The starting design is an antibody Fv that sits against the strands and loops of a GAF domain-containing protein from Actinomycetota.

Target: MSSNSGALEAVDRILNRGGDADEVLRQVVAVLYDRVAGCSWVGISFVEGGELVLGPERGEQTARPTTIPISYDSRVVAELGVVAAGLDEESRAFLQRVALLISPHCLVGWDTRGEAWSP

Starting design: VH: QVQLQQSGPELVRPGVSVKISCKGSGYDSTLNNLHWVKQSHAKSLEWIGVFRLIRGKTNYNQKFKGRATMTVDKSSSTAYMELARLTSEDSAIYYCARVDQDEIFVGAFAYWGQGTSVTVSS VL: DIVLTQSPASLAVSLGQRATISCRASESLEYRDNDLLNWFQQKPGQPPKLLISASSKLESGVPARFIGSGSGTDFSLNIHPVEEDDTAMYFCQQSMYGRYTFGGGTKLEIK

A model of the two together, with the target as the first chain:
């Protein structure tokens, strides 16, 4: 069982517990910071009114991050950023999976065209 | 047509707080992601932060974290920025500003209030 | 934070000539299909006025004699022909990662 497999299970466990979206995403950022090899920074930036605005983060952003779009219903709603030395293809694929899993938590507000929404 | 109207000049003593208002008009979402910018007498511009109305969160420039507080009163379409523990280095013109939200991810401040002069003197 | 270095700090140009203002960023401002560098004009007693967005996009109502160019880390604002009304401070501004910074400004005067 790879270390990424254990990290993905930790993320899935956080998501299944649910709760406040901001706290869930903060916990996910913490797991990624702790478990991505060589990681010095993780952050999630949200699309808000056409702006990209930094939300939860952990670590020190010392370099230009690798960014992975977070999409919901074929729209980019956020961006996952990671600064880590030597990100390999497996780690990038893992981060892409995480981006898919957390996408419902990254919506601006909790109103989805008049329907109540909660993760 | 977005318009931002700020409160008038402030003359204050060191150590106190000042609270500056910015009233939005033209669109209901004028105050969504409203930014505050400082311009010192050396004409340098510094971003203070953004109030993220929809999420109810504020992002601060680290230089101002702990001293600046941003709030919005939706019923009056008025934003506020309070700056605490003022010193002479806080004497500046303070602007509220908003990006052009139709230019996705560009982040250009297209709309500005007229500015509020704050003078801190002993 | 991304540092923006403007040059020159001040510039005196004869009426009808070309003014060139430079802005250099400490790292690339490329994001997706845009360069996140914007230009402002500020006259005394007024707020900044947006002239150019995304390196080269002219804002509505701004005369075509204002031309923004550049990419990556090196950007310029050209004003040609310079008119008396162009006496002002000019600032560049960047928006990468939602962390906004400004250049130190350039004062343009007509000789």
């Amino acid at each position: 069982m790879s270390s990424n497999s254990g990290a993905l299970e930790a993320v899935d466990r956080i998501l299944n517990r649910g709760g406040d979206a901001d706290e869930v995403l903060r916990q996910v950022v913490a797991v990624l910071y702790d478990r991505v090899a060589g990681c010095s920074w993780v952050g999630i930036s949200f699309v808000e009114g056409g702006e990209l605005v930094l939300g939860p983060e952990r670590g020190e952003q010392t370099a230009r991050p690798t960014t992975i779009p977070i999409s919901y219903d074929s729209r980019v709603v956020a961006e996952l950023g990671v600064v880590a030395a030597g990100l390999d293809e497996e780690s990038r694929a893992f981060l892409q999976r995480v981006a898919l899993l957390i996408s419902p938590h990254c919506l601006v507000g909790w109103d989805t065209r008049g329907e109540a929404w909660s993760p | 047509q977005v318009q931002l109207q700020q409160s008038g000049p402030e003359l204050v003593r060191p150590g106190v707080s000042v609270k500056i208002s910015c009233k939005g008009s033209g669109y209901d979402s004028t105050l969504n992601n409203l930014h505050w910018v400082k311009q010192s007498h050396a004409k340098s511009l510094e971003w203070i932060g953004v109030f993220r109305l929809i999420r109810g969160k504020t992002n601060y420039n680290q230089k101002f974290k702990g001293r600046a507080t941003m709030t919005v009163d939706k019923s009056s379409s008025t934003a506020y920025m309070e700056l605490a523990r003022l010193t002479s280095e806080d004497s500046a013109i303070y602007y509220c500003a908003r990006v052009d939200q139709d230019e996705i991810f560009v982040g250009a401040f297209a709309y500005w209030g007229q500015g509020t002069s704050v003078t801190v003197s002993s | 934070d991304i540092v923006l270095t403007q040059s020159p700090a001040s510039l005196a140009v004869s009426l009808g000539q070309r003014a060139t203002i430079s802005c250099r960023a400490s790292e690339s401002l490329e994001y997706r299909d845009n360069d996140l560098l914007n230009w402002f004009q500020q006259k005394p007693g007024q707020p900044p006025k947006l002239l150019i967005s995304a390196s080269s996009k002219l804002e509505s109502g701004v005369p075509a004699r204002f031309i923004g160019s550049g990419s990556g880390t090196d950007f310029s604002l050209n004003i040609h022909p310079v008119e008396e009304d162009d006496t002002a401070m000019y600032f560049c501004q960047q928006s990468m990662y939602g962390r906004y910074t400004f250049g130190g400004g350039t004062k343009l005067e007509i000789k």

All structures and binding outcomes here are in silico predictions rather than measurements. Numbering is sequential along each chain; binder residues are marked VH or VL, and unmarked residues belong to the target.

The binder meets a largely acidic surface. VH Arg52 and Arg55 form salt bridges with the target's Glu48, and VH Arg55 and Lys57 with its Asp22. VH His35 and VL Tyr100 hydrogen-bond to Glu51, while VH Phe105 lies against Val47 and Leu52 and pairs its backbone with Gly50. VL also reaches the target's Arg64 and Glu79. Each step mutates the best design so far, called the template.

## Step 1: VH 35, 52 and 57

Against the template, VH His35Tyr/Arg52Asn/Lys57Tyr is predicted to give a far poorer binder. The original residues engage Glu51, Glu48 and Asp22, respectively. The variant cannot be placed reliably, but removing two positive charges plausibly spoils the match to this acidic surface.

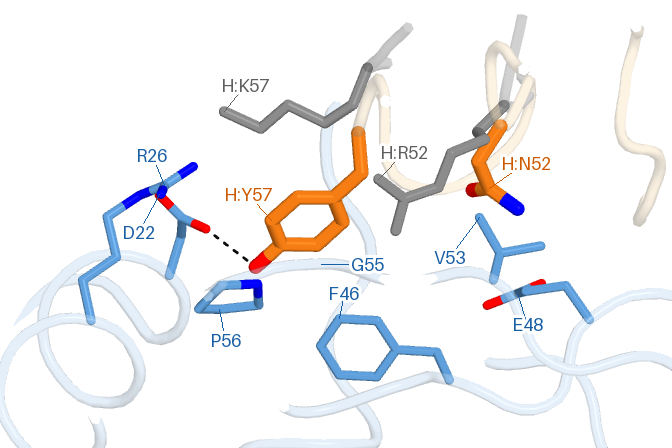
VH Arg52Asn/Lys57Tyr near Asp22, Glu48 and Val53, with old side chains gray, new ones orange and target residues blue. The close-ups each come from a single predicted structure, whose polar contacts are dashed; only those that persist from model to model count as bonds in the text.

## Step 2: VH 59 and 99

The VH Asn59Phe/Val99Ile variant is modelled to bind much worse, and its pose is uncertain. Phenylalanine cannot reproduce the asparagine's side-chain hydrogen bonding at the Leu54 backbone, and isoleucine may crowd Glu51, which the valine already touches.

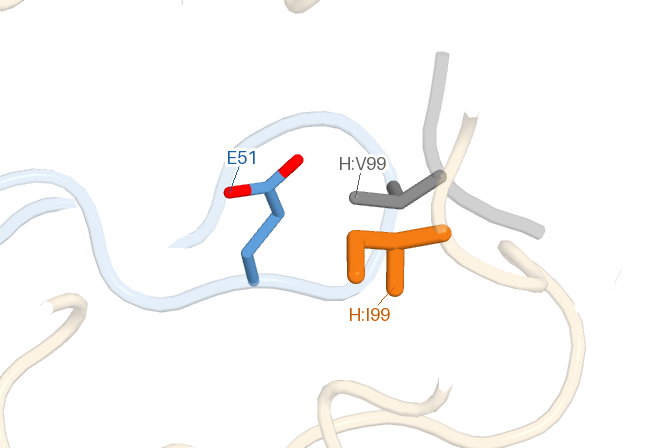
VH Val99Ile beside Glu51.

## Step 3: VL 32 and 98

For VL Arg32Leu/Gly98Trp, the predicted consequence is a large loss of binding. The arginine only grazes Val76 and Glu79, and the glycine Leu52. Tryptophan may not fit in place of glycine, although no dependable pose is available to show this.

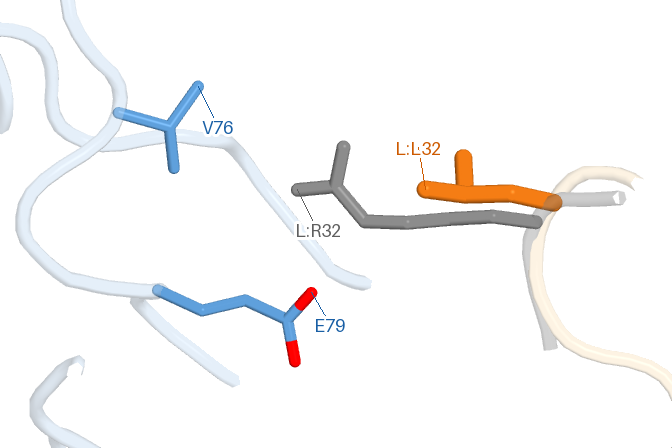
VL Arg32Leu, superimposed on the template's pose, near Val76 and Glu79.

## Step 4: VH 52 and 101

If VH Arg52Tyr/Gln101Ser is applied, binding is expected to fall. Tyrosine keeps the contact with Val53 but gives up the Glu48 salt bridge, while serine rests on Gly49 as glutamine does. VH Asn33 also loses its hydrogen bond to Glu48, so this carboxylate may be short of polar partners despite new packing from VH Ile54.

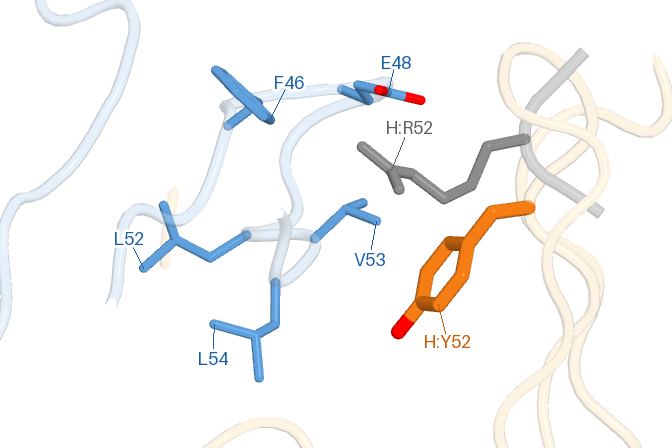
VH Arg52Tyr beside Glu48 and Val53.

## Step 5: VL 32 and 97

Computationally, the binder carrying VL Arg32Phe/Tyr97Leu compares very unfavorably with the template. It gives up a positive charge near Glu79 and an aromatic ring against Pro65. Either could matter, but the new contacts cannot be assigned with confidence.

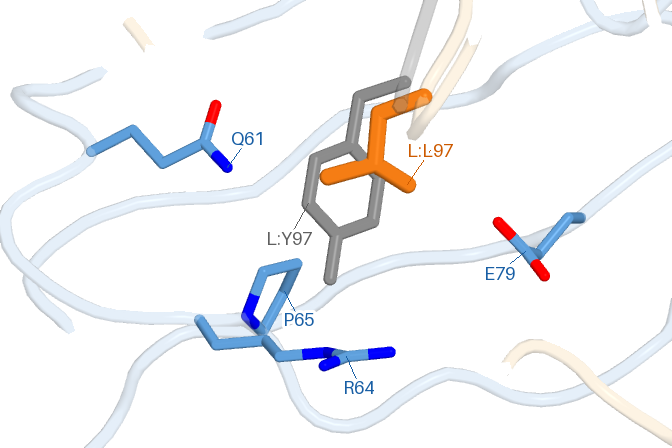
VL Tyr97Leu near Arg64 and Pro65.

## Step 6: CDR-H2 and CDR-L1

VH Ile54Leu/Arg55Tyr with VL Ser28Gly/Arg32Phe is predicted to leave a far poorer binder. No reliable pose emerges. The loss of VH Arg55 is a reasonable suspect, since it bridges Asp22 and Glu48 while lying against Phe46 and Val108, and tyrosine cannot supply its charge.

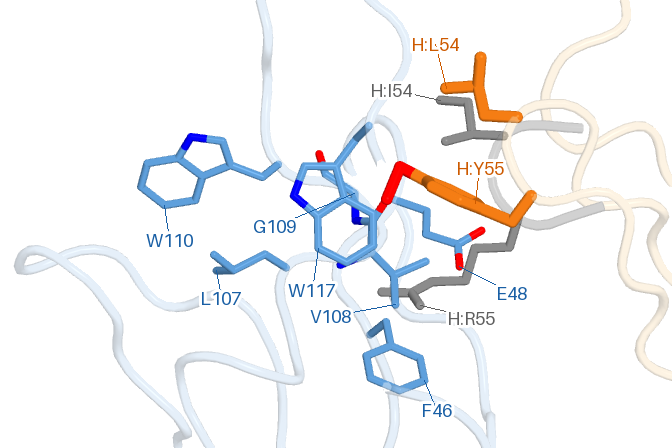
VH Ile54Leu/Arg55Tyr near Phe46, Glu48 and Val108.

## Step 7: VH 29 and VL 31

The variant combining VH Ser29Phe with VL Tyr31His is modelled to bind better. Histidine retains the hydrogen bond and packing with Glu79 but leaves Leu52, and VH position 29 makes no lasting target contact before or after. Elsewhere, VH Ile54 settles against Glu48 and VL Ser28 loses its backbone bond to Arg64. These contacts do not clearly explain the gain. Both mutations enter the template.

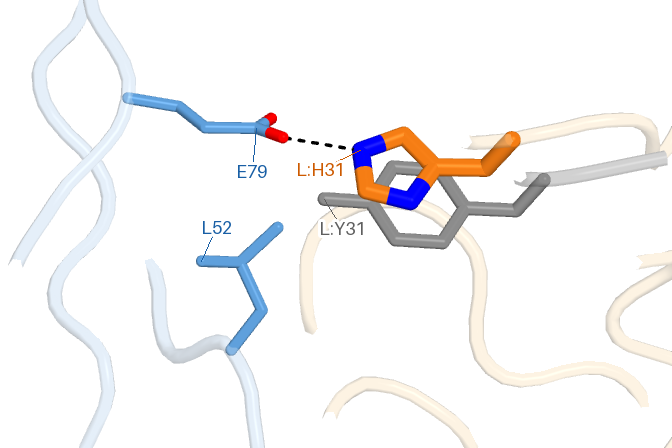
VL Tyr31His beside Leu52 and Glu79.

## Step 8: CDR-H2 and VL 100

For VH Leu53Ile/Ile54Thr with VL Tyr100Trp, the prediction is little difference in binding. VH position 53 stays off the target, and threonine meets Gly109 instead of Glu48 and Val108. Tryptophan drops the hydrogen bond to Glu51, perhaps offset by new packing there from VH Asn33. The template is retained.

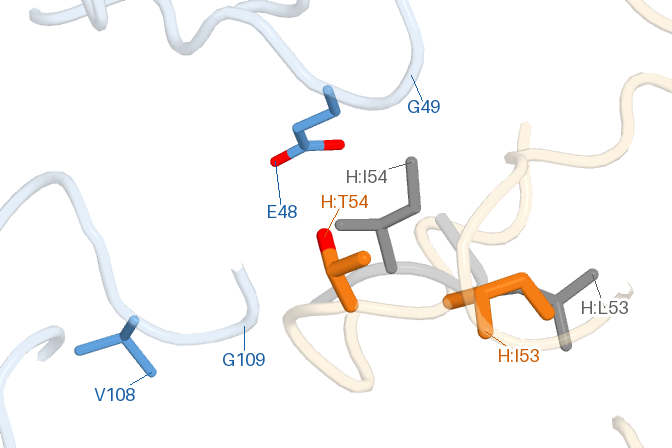
VH Leu53Ile/Ile54Thr near Glu48, Val108 and Gly109.

## Step 9: VH 52, VH 105 and VL 32

If VH Arg52Tyr/Phe105Leu and VL Arg32Tyr are applied, binding is expected to rise. VL Tyr32 replaces a salt bridge to Glu79 with a hydrogen bond and lies against Thr67, Pro69 and Glu79, a mixed surface that seems suited to a ring bearing a hydroxyl. VH Leu105 keeps the backbone bond to Gly50 and exchanges contact with Val76 for Glu51.

VH Tyr52 again forfeits the Glu48 salt bridge, but here the pose shifts and VH Asn33 bonds to Glu51 and the Glu48 backbone, which may explain the contrast with step 4. VH Lys57 leaves Asp22 and takes over the Leu54 backbone from VH Asn59. All three mutations are carried forward.

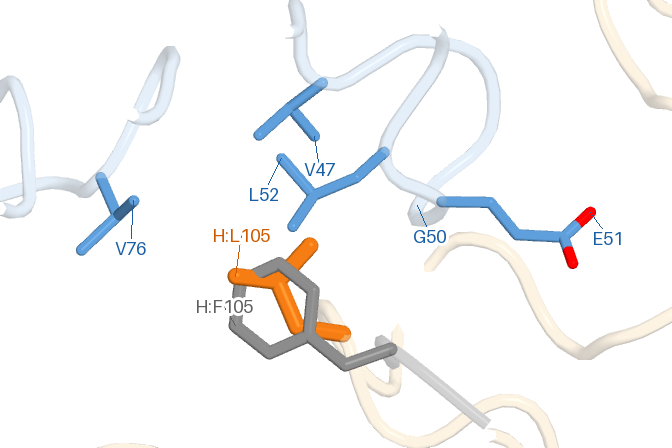
VH Phe105Leu among Val47, Gly50, Glu51 and Leu52.

## Step 10: VH 57 and VL 31

Computationally, VH Lys57Arg with VL His31Tyr binds less well than the template. The restored tyrosine regains Leu52 and still bonds to Glu79. However, arginine loses the lysine's hydrogen bond to the Leu54 backbone, and a salt bridge between VL Glu27 and Arg64 disappears. These polar losses may outweigh the added packing.

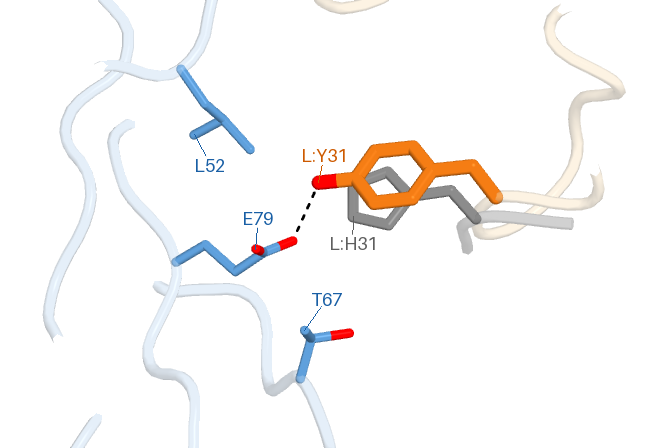
VL His31Tyr near Leu52, Thr67 and Glu79.

## Step 11: VH 57, VH 104 and CDR-L3

Against the template, VH Lys57Arg/Ile104Tyr with VL Met96Ile/Tyr100Leu is predicted to leave binding essentially unchanged. Arginine keeps the Leu54 bond this time, so it need not break that contact. VH Tyr104 spreads over Val47, Gly50, Arg75 and Val76 and bonds to the Val76 backbone, possibly balancing the Glu51 bond lost with VL Tyr100. VL position 96 remains marginal, and none of the mutations is kept.

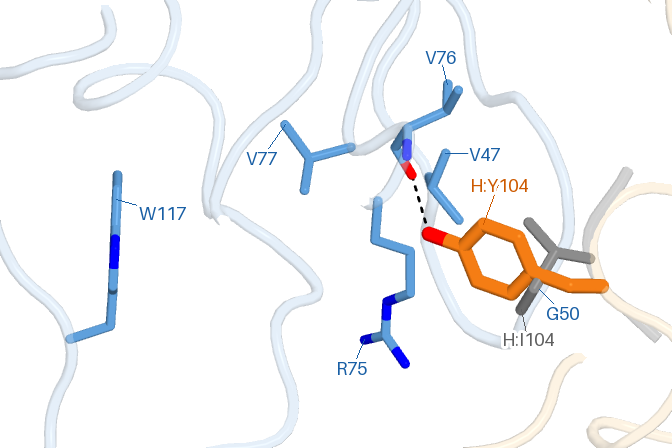
VH Ile104Tyr beside Val47, Arg75 and Val76.

## Step 12: CDR-H2, VL 27 and VL 100

The variant with VH Tyr52Asn/Ile54Tyr and VL Glu27Gln/Tyr100Arg is modelled to bind far worse. The replaced VH residues cover Val53, Glu48 and Gly109, and the VL pair supplies a salt bridge to Arg64 and a hydrogen bond to Glu51. Without a trustworthy pose, the loss cannot be apportioned.

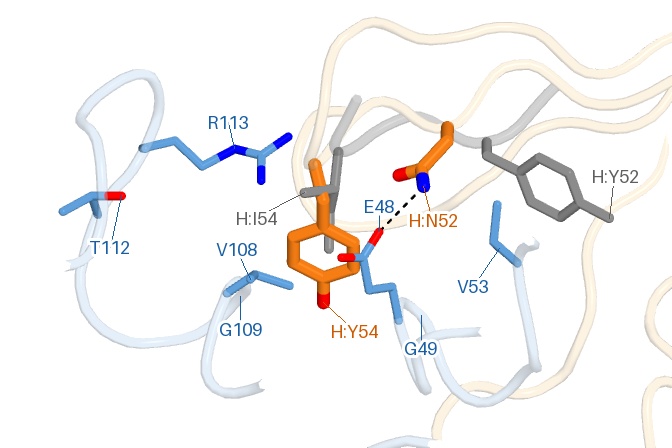
VH Tyr52Asn/Ile54Tyr near Glu48, Val53 and Gly109.

## Step 13: CDR-H3 and CDR-L3

For VH Gln101Ser/Gly107Ser with VL Met96Val/Tyr97Gln, the predicted consequence is a gain in binding. Where glycine has no stable contact, VH Ser107 touches Glu51 and hydrogen-bonds to it. VH Ser101 stays on Gly49, and VH Lys57 adds packing against Val53. Both new VL residues merely brush Arg64, so the tyrosine's bond and packing there are lost. A small hydroxyl donor beside Glu51 is a plausible source of the gain, though it is not tested alone. All four mutations join the template.

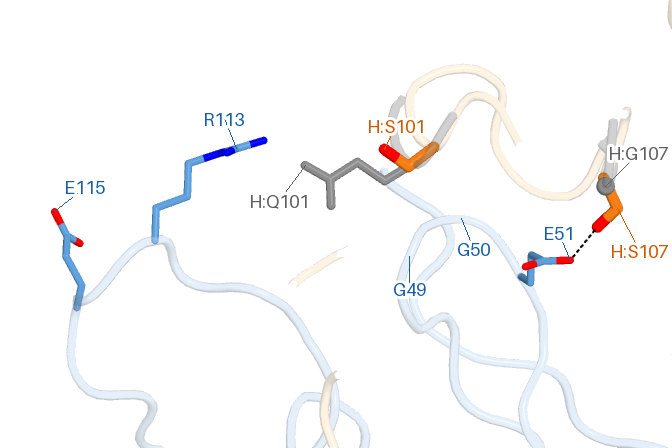
VH Gln101Ser/Gly107Ser beside Gly49, Gly50 and Glu51.

## Step 14: VL 30 and 56

If VL Glu30Arg/Ser56Thr is applied, binding is expected to stay about level. VL position 30 bonds to Arg64 through its backbone, which probably explains why charge reversal is tolerated, and VL position 56 has no persistent target contact. The template stands.

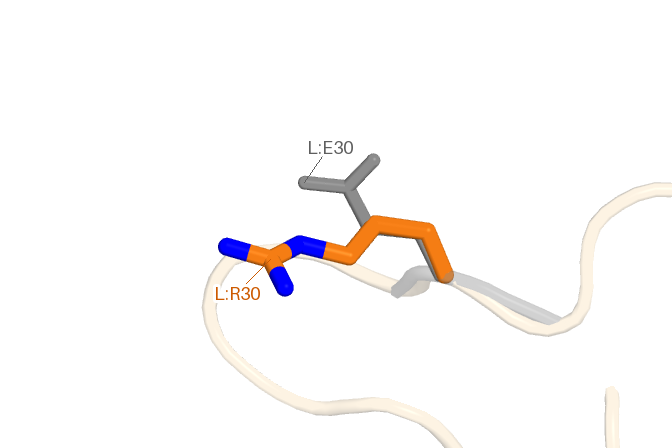
VL Glu30Arg, with no target residue near enough to be drawn.

## Step 15: VH 101 and 105

Computationally, the binder carrying VH Ser101Ala/Leu105Gly fares much worse than the template. Glycine preserves the backbone bond to Gly50 but has no side chain to cover Glu51 and Leu52. Alanine leaves Gly49, and VH Lys57 releases Val53 and Leu54. The backbone pairing thus appears insufficient without the surrounding contacts.

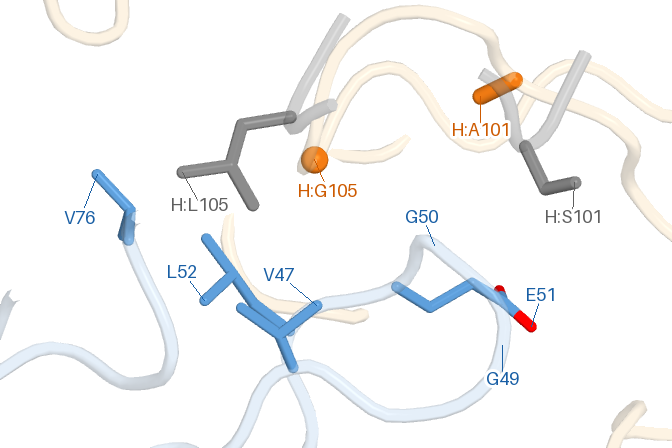
VH Ser101Ala/Leu105Gly near Gly49, Gly50, Glu51 and Leu52.

## Step 16: VH 55, CDR-H3 and VL 96

VH Arg55Lys/Ser101Phe/Ile104Leu with VL Val96Ala is predicted to make a much poorer binder. Lysine keeps the charge but not the Glu48 salt bridge, perhaps for lack of reach. Phenylalanine lies on Gly49 and Gly50, and its bulk may displace CDR-H3, since the bonds from VH Leu105 to Gly50 and VH Ser107 to Glu51 both vanish. The other two positions lose only glancing contacts.

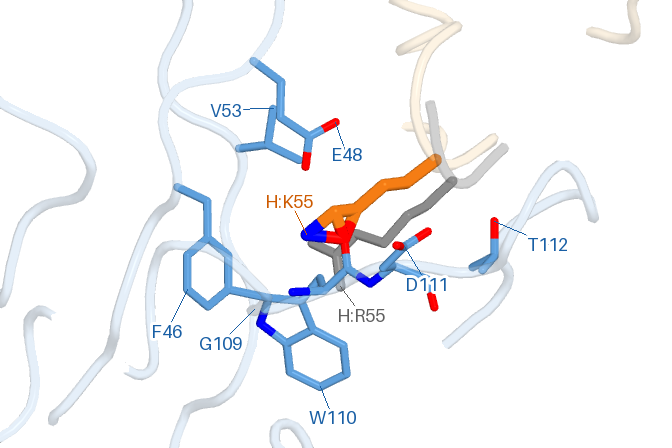
VH Arg55Lys near Phe46 and Glu48.

## Step 17: CDR-H3, VL 30 and VL 97

The variant with VH Glu103Leu/Ile104Val and VL Glu30Arg/Gln97Gly is modelled to bind about as well as the template. Both VH positions still skim the target around Gly50, VL Arg30 keeps the backbone bond to Arg64, and glycine gives up only a faint contact there. These side chains appear peripheral, and the mutations are not adopted.

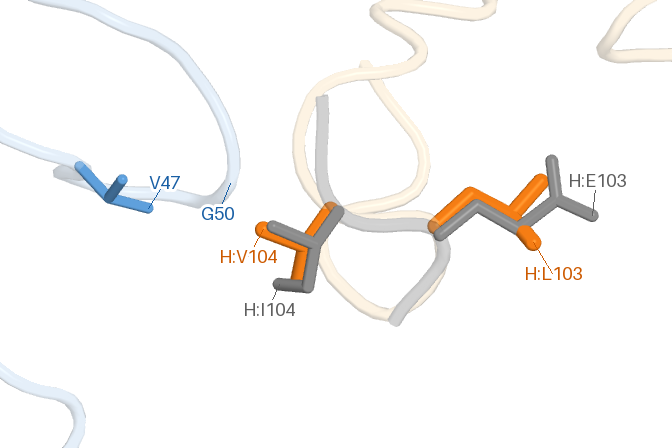
VH Glu103Leu/Ile104Val near Val47 and Gly50.

## The resulting design

The best design is the template from step 13, which is predicted to bind far better than the start and has a confidently modelled interface. It carries VH Ser29Phe/Arg52Tyr/Gln101Ser/Phe105Leu/Gly107Ser and VL Tyr31His/Arg32Tyr/Met96Val/Tyr97Gln.

Final design: VH: QVQLQQSGPELVRPGVSVKISCKGSGYDFTLNNLHWVKQSHAKSLEWIGVFYLIRGKTNYNQKFKGRATMTVDKSSSTAYMELARLTSEDSAIYYCARVDSDEILVSAFAYWGQGTSVTVSS VL: DIVLTQSPASLAVSLGQRATISCRASESLEHYDNDLLNWFQQKPGQPPKLLISASSKLESGVPARFIGSGSGTDFSLNIHPVEEDDTAMYFCQQSVQGRYTFGGGTKLEIK

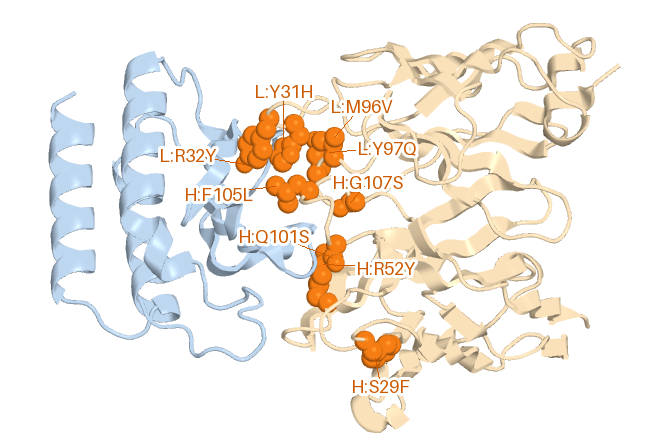
The final complex, with the target pale blue, the binder pale orange and side chains that differ from the start as orange spheres.

The predictions favor a binder that surrounds the target's turn from Glu48 to Glu51 with hydrogen-bond donors and close packing. VH Asn33, VH His35, VH Ser107 and VL Tyr100 converge on Glu51, and arginine at VH 55 pairs with Glu48. A substantial hydrophobic side chain at VH 105 covers Leu52 while its backbone binds Gly50. Alongside, VH Tyr52 covers Val53, though it is favored only in combination, and VH Lys57 reaches the Leu54 backbone. In VL, the favored arrangement places polar rings at positions 31 and 32 against Glu79 and an acidic residue at position 27 against Arg64.

VH 103 and 104 and VL 30 appear tolerant of change. Although every mutation is judged in combination, the predictions argue against replacing VH Arg55, shortening VH 52 to asparagine or VH 105 to glycine, putting purely hydrophobic residues at VL 32, and introducing bulky rings at VH 59, VH 101 or VL 98.